A small binder for a helical face of a GmrSD domain protein

A tyrosine stands out from one helix of the target, a bacterial GmrSD restriction endonuclease domain-containing protein, and several side chains of a 64-residue minibinder gather around its ring. All structures and outcomes described here are computed, and none is a laboratory measurement.

The target sequence is MSHLLSEFPINHSVAKYLLWKYEIHLEQQGKAGYSQTRFDRIISPELEHIAPTTEPENNPHGYDNYDEEFRNQSLNCLGNYLLLSKSHNCAVGNIPLAKKLETYNQNEQQREIKGLVPNNGIWSREIIQMRKDKIINVIMSNC

The binder starts as QVRITLPSEKELLRLAVAMADADPDDITYTDENGDEYQVDEVEFELGDDVYVANLKLGRKVKKQ

Structure prediction before any mutation:
């Protein structure tokens, strides 16, 4: 390793590609009769931060504590990203988790987020890391 | 800008995962002259038997 290390968020095009492959996998696990869409023909998916990059003023908001670790390591982690349609993206942003979850119904990864949130309602750094690991393991297993 | 053709979707996915899981500063491209550049962005092209990574190069990496 010959480089100065700096925190750099995941490239958006890399994240979109991986989340698209993950969506295909989730659909194939048995719930939807979705035909595979080639990546170069996906119509306007947008990348959502599940925990928003600006902490909501609401108390509670449903996300982890926005300390330096969360801000620097979790917010731009693959496990905190989600694909949305363009019209959906216009409707969400810096809002409490519970309000976001009401809208997460357009694709399998969105519906999955509802199931990952524990009964006490926190989208935590631990869940973010676990989701990142799951996405990568699924993608590498289905290669 | 550098266009890399990969032999399969599997190799393209391996590249994508490596980039997502690595510190971005660790991702570099070394040209034929041995000059090393940071990779700032990548775009993927997929089609029937087409698996391409387009790299946007950044600053040249200085050796210690």
């Amino acid at each position: 390793m010959s480089h100065l290390l700096s925190e750099f968020p995941i490239n958006h095009s890399v994240a979109k590609y991986l989340l698209w492959k993950y969506e295909i996998h989730l659909e194939q696990q048995g719930k939807a009769g979705y035909s595979q869409t080639r990546f170069d023909r996906i119509i306007s998916p947008e990348l959502e931060h599940i925990a928003p990059t600006t902490e909501p003023e609401n108390n509670p908001h449903g996300y982890d504590n926005y300390d330096e670790e969360f801000r620097n390591q979790s917010l731009n982690c693959l496990g905190n990203y989600l694909l949305l349609s363009k019209s959906h993206n216009c409707a969400v942003g810096n809002i409490p988790l519970a309000k976001k979850l009401e809208t997460y119904n357009q694709n399998e990864q969105q519906r999955e987020i509802k199931g990952l949130v524990p009964n006490n309602g926190i989208w935590s750094r631990e869940i973010i890391q676990m989701r990142k690991d799951k996405i990568i393991n699924v993608i590498m297993s289905n290669c | 800008q550098v266009r890399i053709t990969l032999p399969s979707e599997k190799e393209l996915l391996r590249l994508a995962v490596a980039m997502a899981d690595a510190d971005p500063d660790d991702i570099t491209y070394t040209d034929e002259n041995g000059d090393e550049y940071q990779v700032d962005e990548v775009e993927f092209e997929l089609g029937d038997d087409v698996y391409v990574a387009n790299l946007k190069l950044g600053r040249k990496v200085k050796k210690q």

The tyrosine is target Tyr17. Binder Leu12, Leu13 and Ala16 meet it from the first helix, and Phe44 and Leu46 from the third strand, where Val42 also makes a backbone hydrogen bond to target Ser13. Salt bridges join binder Glu9 to target Lys21 and binder Asp21 to target Lys132. Each step makes one or more replacements in the working design, the best so far, and is judged against it.

The first step is Glu32Asp, and its predicted effect is neutral for binding. This binder loop position has no lasting contact with the target in either form, so shortening the acid by one carbon probably leaves the interface alone. The replacement is not kept.

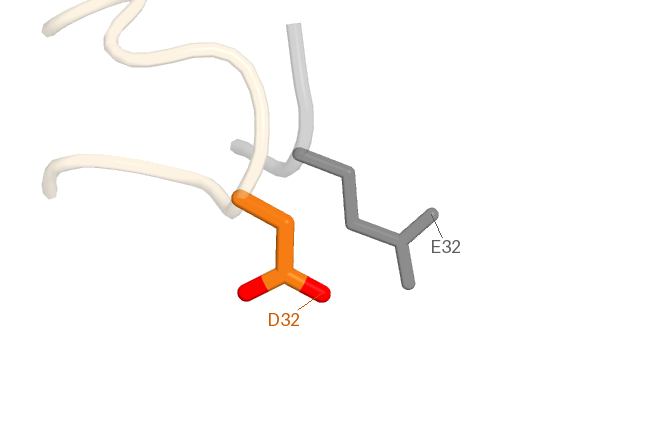
Glu32Asp, with the old side chain gray and the new one orange; target residues are blue in close-ups, but none is near enough to appear here. Here and below, any dashes link polar atoms that lie close in one sampled model; the description keeps to bonds found in a majority of the models.

Glu9Tyr is predicted to be unfavorable for binding. The glutamate, on the binder's first helix, pairs with target Lys21, and with tyrosine there the binder can no longer be placed reliably. Loss of the negative charge is a plausible cause, as is the bulk of the ring. Glu9 stays.

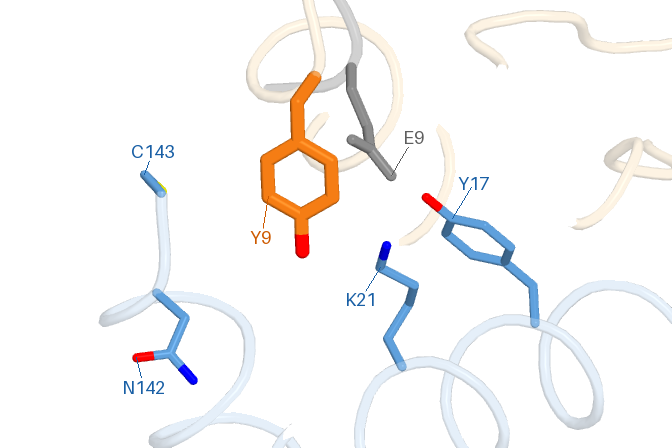
Glu9Tyr beside target Tyr17, Lys21, Asn142 and Cys143.

For Ala16Pro, modelled binding to the target is lower. The alanine rests against target Tyr17 and Leu18, whereas the variant has no well-defined bound position. Proline lacks the amide hydrogen that a helix uses for its own hydrogen bonds, so it may distort the binder just where it meets the target. Ala16 is retained.

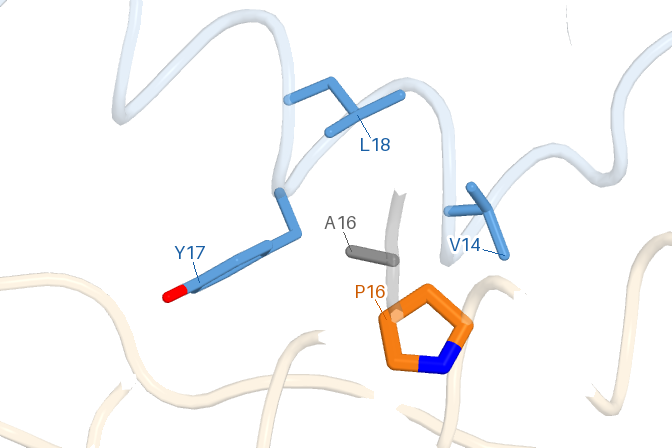
Ala16Pro with target Val14, Tyr17 and Leu18.

The call for Leu12Met + Leu46Phe + Val61Leu is that predicted binding is down. Both original leucines touch target Tyr17, Leu46 also reaches target Phe39, and Val61, on the binder's fifth strand, has no regular partner. The variant's placement is uncertain. Reshaping two neighbors of the tyrosine may spoil the fit, but no single replacement can be blamed, and all are dropped.

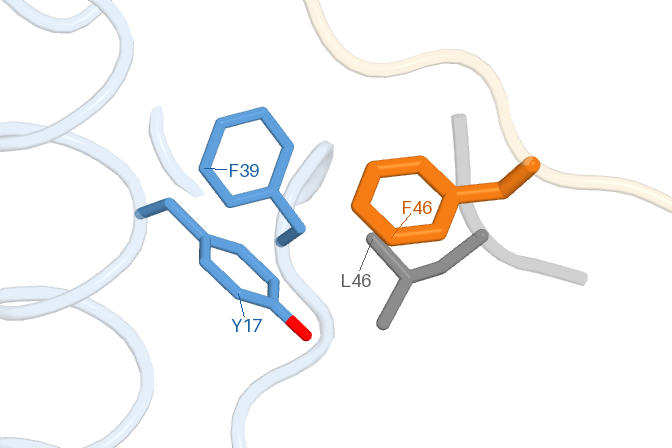
Leu46Phe with target Tyr17 and Phe39.

Next comes Leu13Phe + Asp23Leu + Asp48Leu, with a computed effect unfavorable for binding. Binder Leu13 lies among target Tyr17, Lys21 and Cys143, while the aspartates occupy loops without steady target contact. No dependable complex emerges. The ring could crowd the interface, or the oily loop residues could disfavor the binder's fold; the step cannot separate these, and the working design stands.

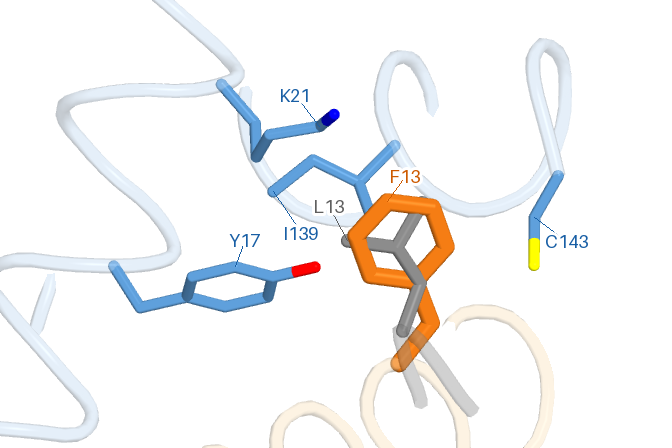
Leu13Phe among target Tyr17, Lys21, Ile139 and Cys143.

Ala16Ile + Glu41Gln + Leu46Asn is expected to be unfavorable for binding. Binder Glu41 has no consistent partner at this stage, but the other two positions border target Tyr17. A branched side chain may be too large at 16, and an amide poorly suited to the aromatic surroundings of 46. With the variant's position unresolved, both remain conjectures, and the set is discarded.

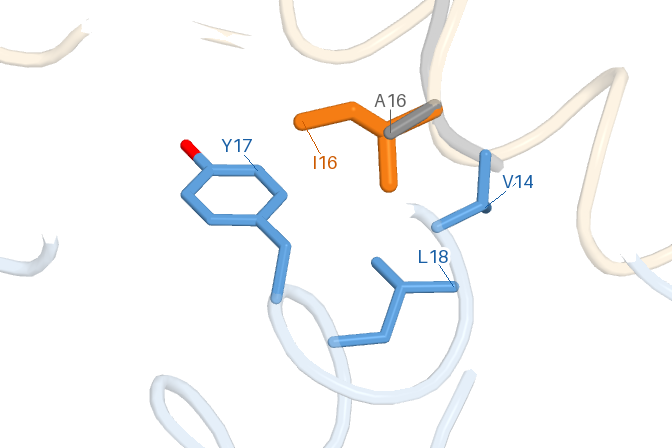
Ala16Ile, laid onto the earlier design's pose, with target Val14, Tyr17 and Leu18.

For Ala20Asp, predicted binding to the target is much higher. The alanine, late in the binder's first helix, only grazes target Val14 and Leu18. Aspartate settles against Leu18, and binder Ile27 gains a contact with target Ile10. The longer side chain seems to fill space that a methyl group leaves open, and it brings an acid near target Lys132. This variant becomes the working design.

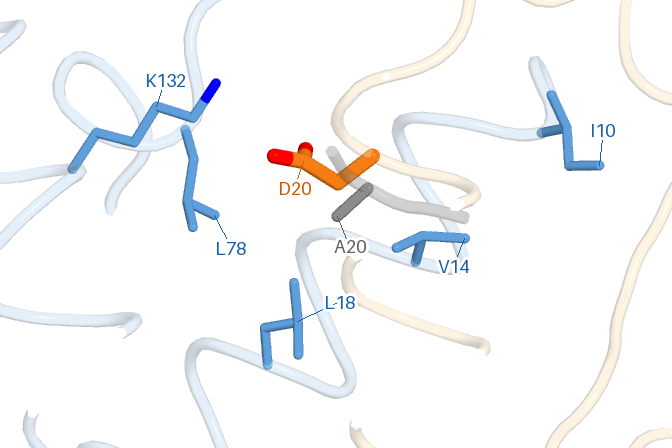
Ala20Asp with target Ile10, Val14, Leu18, Leu78 and Lys132.

The call for Asp21Gln is that computed binding is flat. The salt bridge to target Lys132 gives way to a glancing touch on target Ile136, while binder Arg14 and Asp20 pick up target Met140 and Leu78, respectively. Either these gains offset the loss, or the bridge adds little once a second acid sits next door. Asp21 remains.

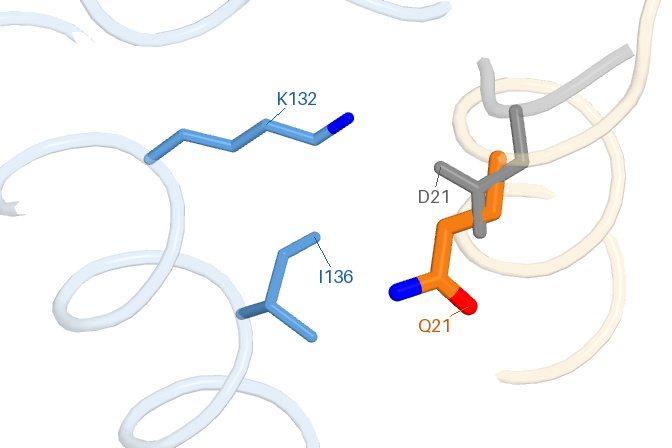
Asp21Gln near target Lys132 and Ile136.

With Leu46Val, the modelled effect is favorable for binding. In the working design, this strand leucine touches target Tyr17 and Trp20. Valine keeps both and adds target Phe39, and binder Glu41 now meets target Pro9. Its compact, beta-branched shape suits a strand and may nest better among the rings, although leucine also reaches Phe39 in the starting design. Val46 is carried forward with Asp20.

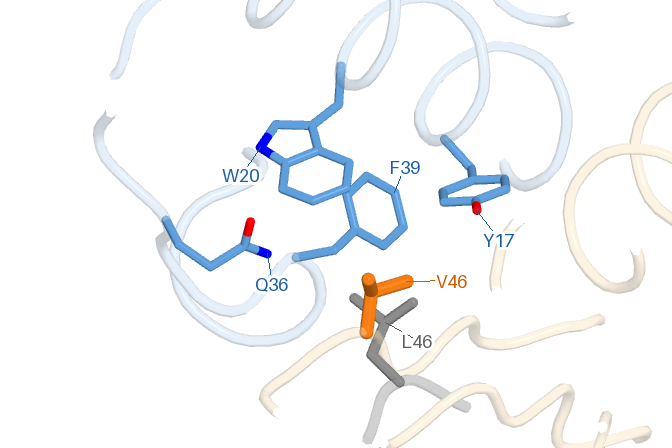
Leu46Val with target Tyr17, Trp20, Gln36 and Phe39.

Leu13Met + Asp20Phe + Val39Trp is predicted to be strongly unfavorable for binding. Binder Asp20 by now touches target Leu18 and Leu78 and forms a salt bridge with Lys132. Phenylalanine gives up the bridge and spreads farther, onto target Asn11, Val14, Ala15 and Tyr81. Binder Met13 adds target Ile139 and Asn142, and Trp39, on the third strand, keeps the valine's contact with target Ile10. The binder shifts, however, and its Met19 takes over from Ile27 against Ile10. The larger side chains together may push it out of a better seat, so a wider reach need not mean a better fit. None is kept.

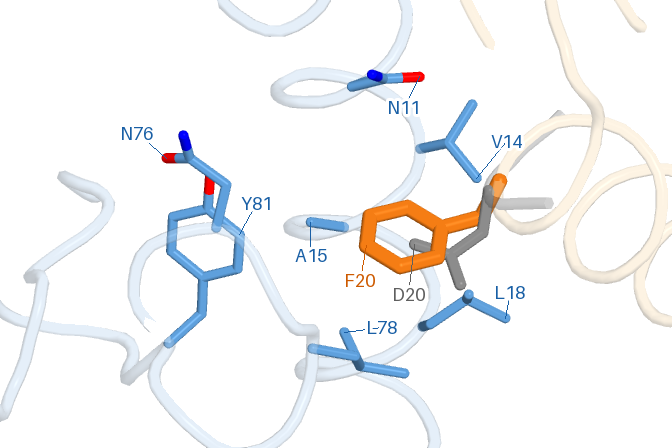
Asp20Phe with target Asn11, Val14, Ala15, Leu18, Leu78 and Tyr81.

For Val42Ala, computed binding to the target is much lower. The valine lies against target Ile10 while its backbone bonds to target Ser13, and the variant finds no convincing position. Alanine has the same backbone groups, so the likelier losses are the nonpolar contact and valine's preference for a strand, which may help align that bond. Val42 stays.

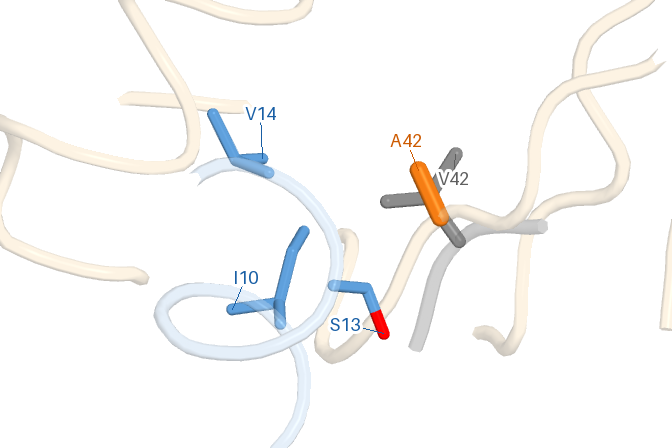
Val42Ala, laid onto the earlier design's pose, with target Ile10, Ser13 and Val14.

The call for Phe44Met is that expected binding is down. The binder's ring spans target Val14, Tyr17 and Phe39, whereas methionine reaches only Tyr17. Elsewhere, binder Glu9 gains a hydrogen bond to that tyrosine and Leu13 meets target Ile139, but Asp20 loses its bridge to target Lys132. A flexible chain apparently covers this patch less well than a broad, rigid ring. Phe44 is retained.

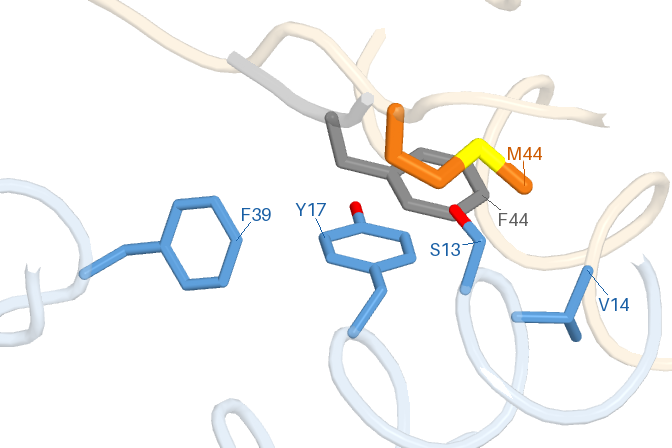
Phe44Met with target Ser13, Val14, Tyr17 and Phe39.

Next is Glu9Asp, with a predicted effect strongly unfavorable for binding. Glutamate both lies along target Lys21 and pairs with its charge; with aspartate, the bound arrangement becomes uncertain. The charge is unchanged, so reach probably matters, and aspartate is also a poorer helix former. Taken with the tyrosine variant, this suggests a need for a long, flexible acid. Glu9 stays.

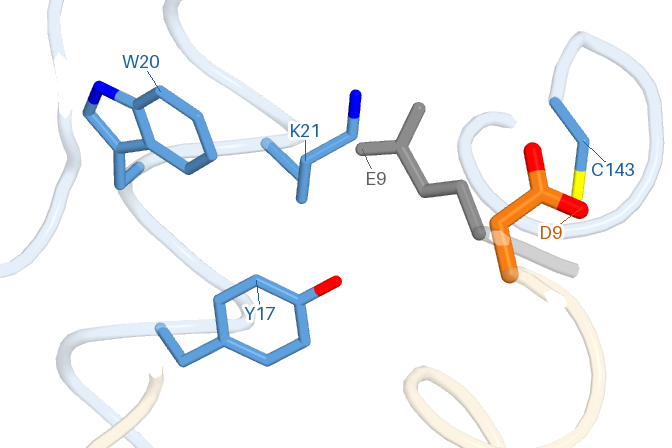
Glu9Asp, laid onto the earlier design's pose, with target Tyr17, Trp20, Lys21 and Cys143.

Asp20Leu is modelled as neutral for binding. Leucine keeps target Leu78, trades Leu18 for Val14 and cannot bridge to Lys132. Binder Val17 leaves target Met140 and takes over the Leu18 contact from binder Ala16. Since an uncharged residue of similar shape does about as well, the earlier gain over alanine may owe more to filling space than to charge. The working design keeps Asp20.

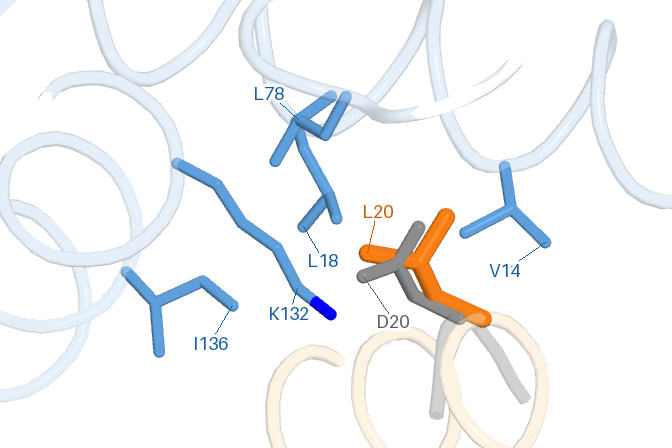
Asp20Leu with target Val14, Leu18, Leu78, Lys132 and Ile136.

For Lys10Ile + Arg14Val + Val42Thr, predicted binding to the target is much lower. On the binder helix, Lys10 touches target Cys143 and Arg14 brushes target Met140; both become shorter, beta-branched residues less suited to a helix. Threonine meanwhile puts a hydroxyl where Val42 meets target Ile10. Any of these could contribute, and the variant is too poorly placed to show which. All are set aside.

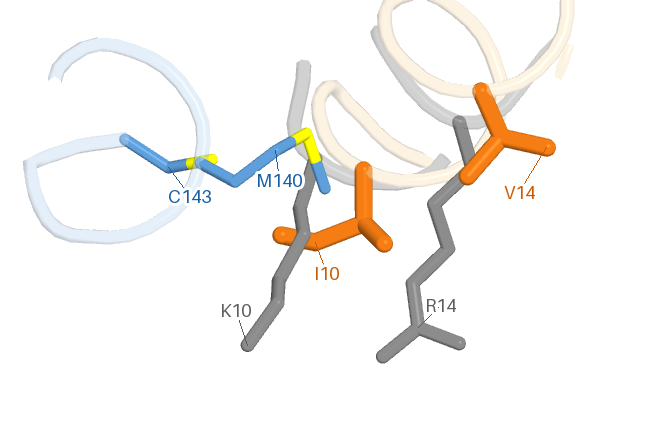
Arg14Val and Lys10Ile, laid onto the earlier design's pose, with target Met140 and Cys143.

The call for Val17Leu is that computed binding is sharply down. This helix valine fits against target Ile136 and Met140, and leucine leaves the binder without a trustworthy position. Leucine is just as nonpolar and normally comfortable in a helix, so the likely trouble is a space too tight for its extra length. Val17 remains.

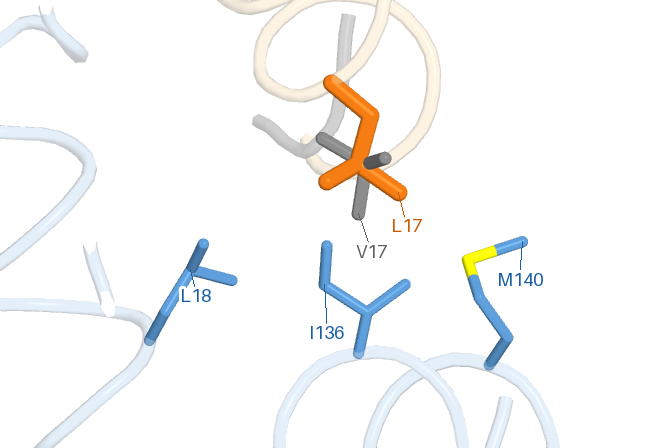
Val17Leu with target Leu18, Ile136 and Met140.

With Lys10Arg + Glu41Ala + Glu43Gly, the predicted effect is favorable for binding. Arginine preserves the contact with target Cys143 and adds a hydrogen bond to the backbone of target Met140. On the binder strand, Ala41 gives up target Pro9 and only skims Phe8 and Ile10, while position 43 has no steady partner before or after. Binder Pro24 loses target Phe8. The new hydrogen bond is an attractive explanation, but two acids disappear with it, so the credit belongs to the set. All three are carried forward.

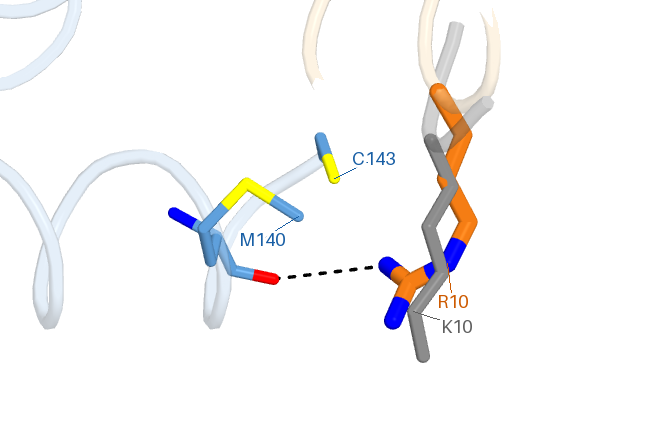
Lys10Arg with target Met140 and Cys143.

The best design overall therefore carries Lys10Arg + Ala20Asp + Glu41Ala + Glu43Gly + Leu46Val. It is predicted to bind far better than the start, through a confidently modelled interface. Its sequence is QVRITLPSERELLRLAVAMDDADPDDITYTDENGDEYQVDAVGFEVGDDVYVANLKLGRKVKKQ

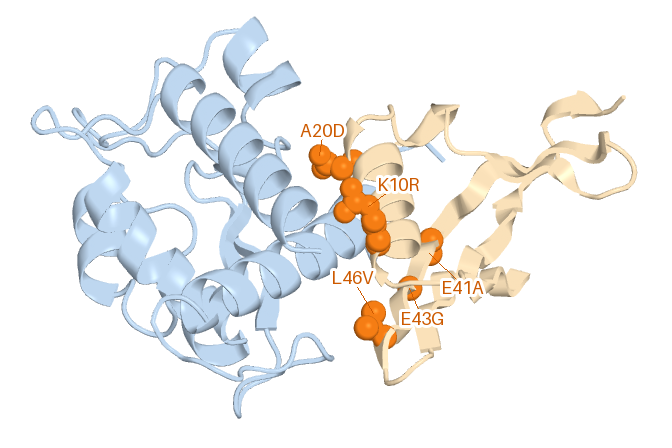
The whole final complex, with the target pale blue, the binder pale orange and the side chains that differ from the start as orange spheres.

For this target, the predictions favor a helix and a strand that enclose Tyr17 in well-fitted nonpolar side chains: binder Leu12, Leu13 and Ala16 on one side, an aromatic ring at 44 and a compact valine at 46 on the other. They favor valine at binder 42, against target Ile10 and beside the backbone bond to Ser13, and valine at binder 17, against target Ile136. Binder position 20 does best with a medium-sized residue, acidic or nonpolar, next to target Leu78. Among the polar contacts, they prefer glutamate at binder 9 for target Lys21, while the acid at binder 21 appears dispensable with Asp20 present, and arginine at binder 10 has support only alongside its companion replacements. They argue against proline in the contact helix, a shorter acid or a tyrosine at 9, trimming 42, removing the ring at 44, lengthening 17, and adding bulk at several interface positions at once.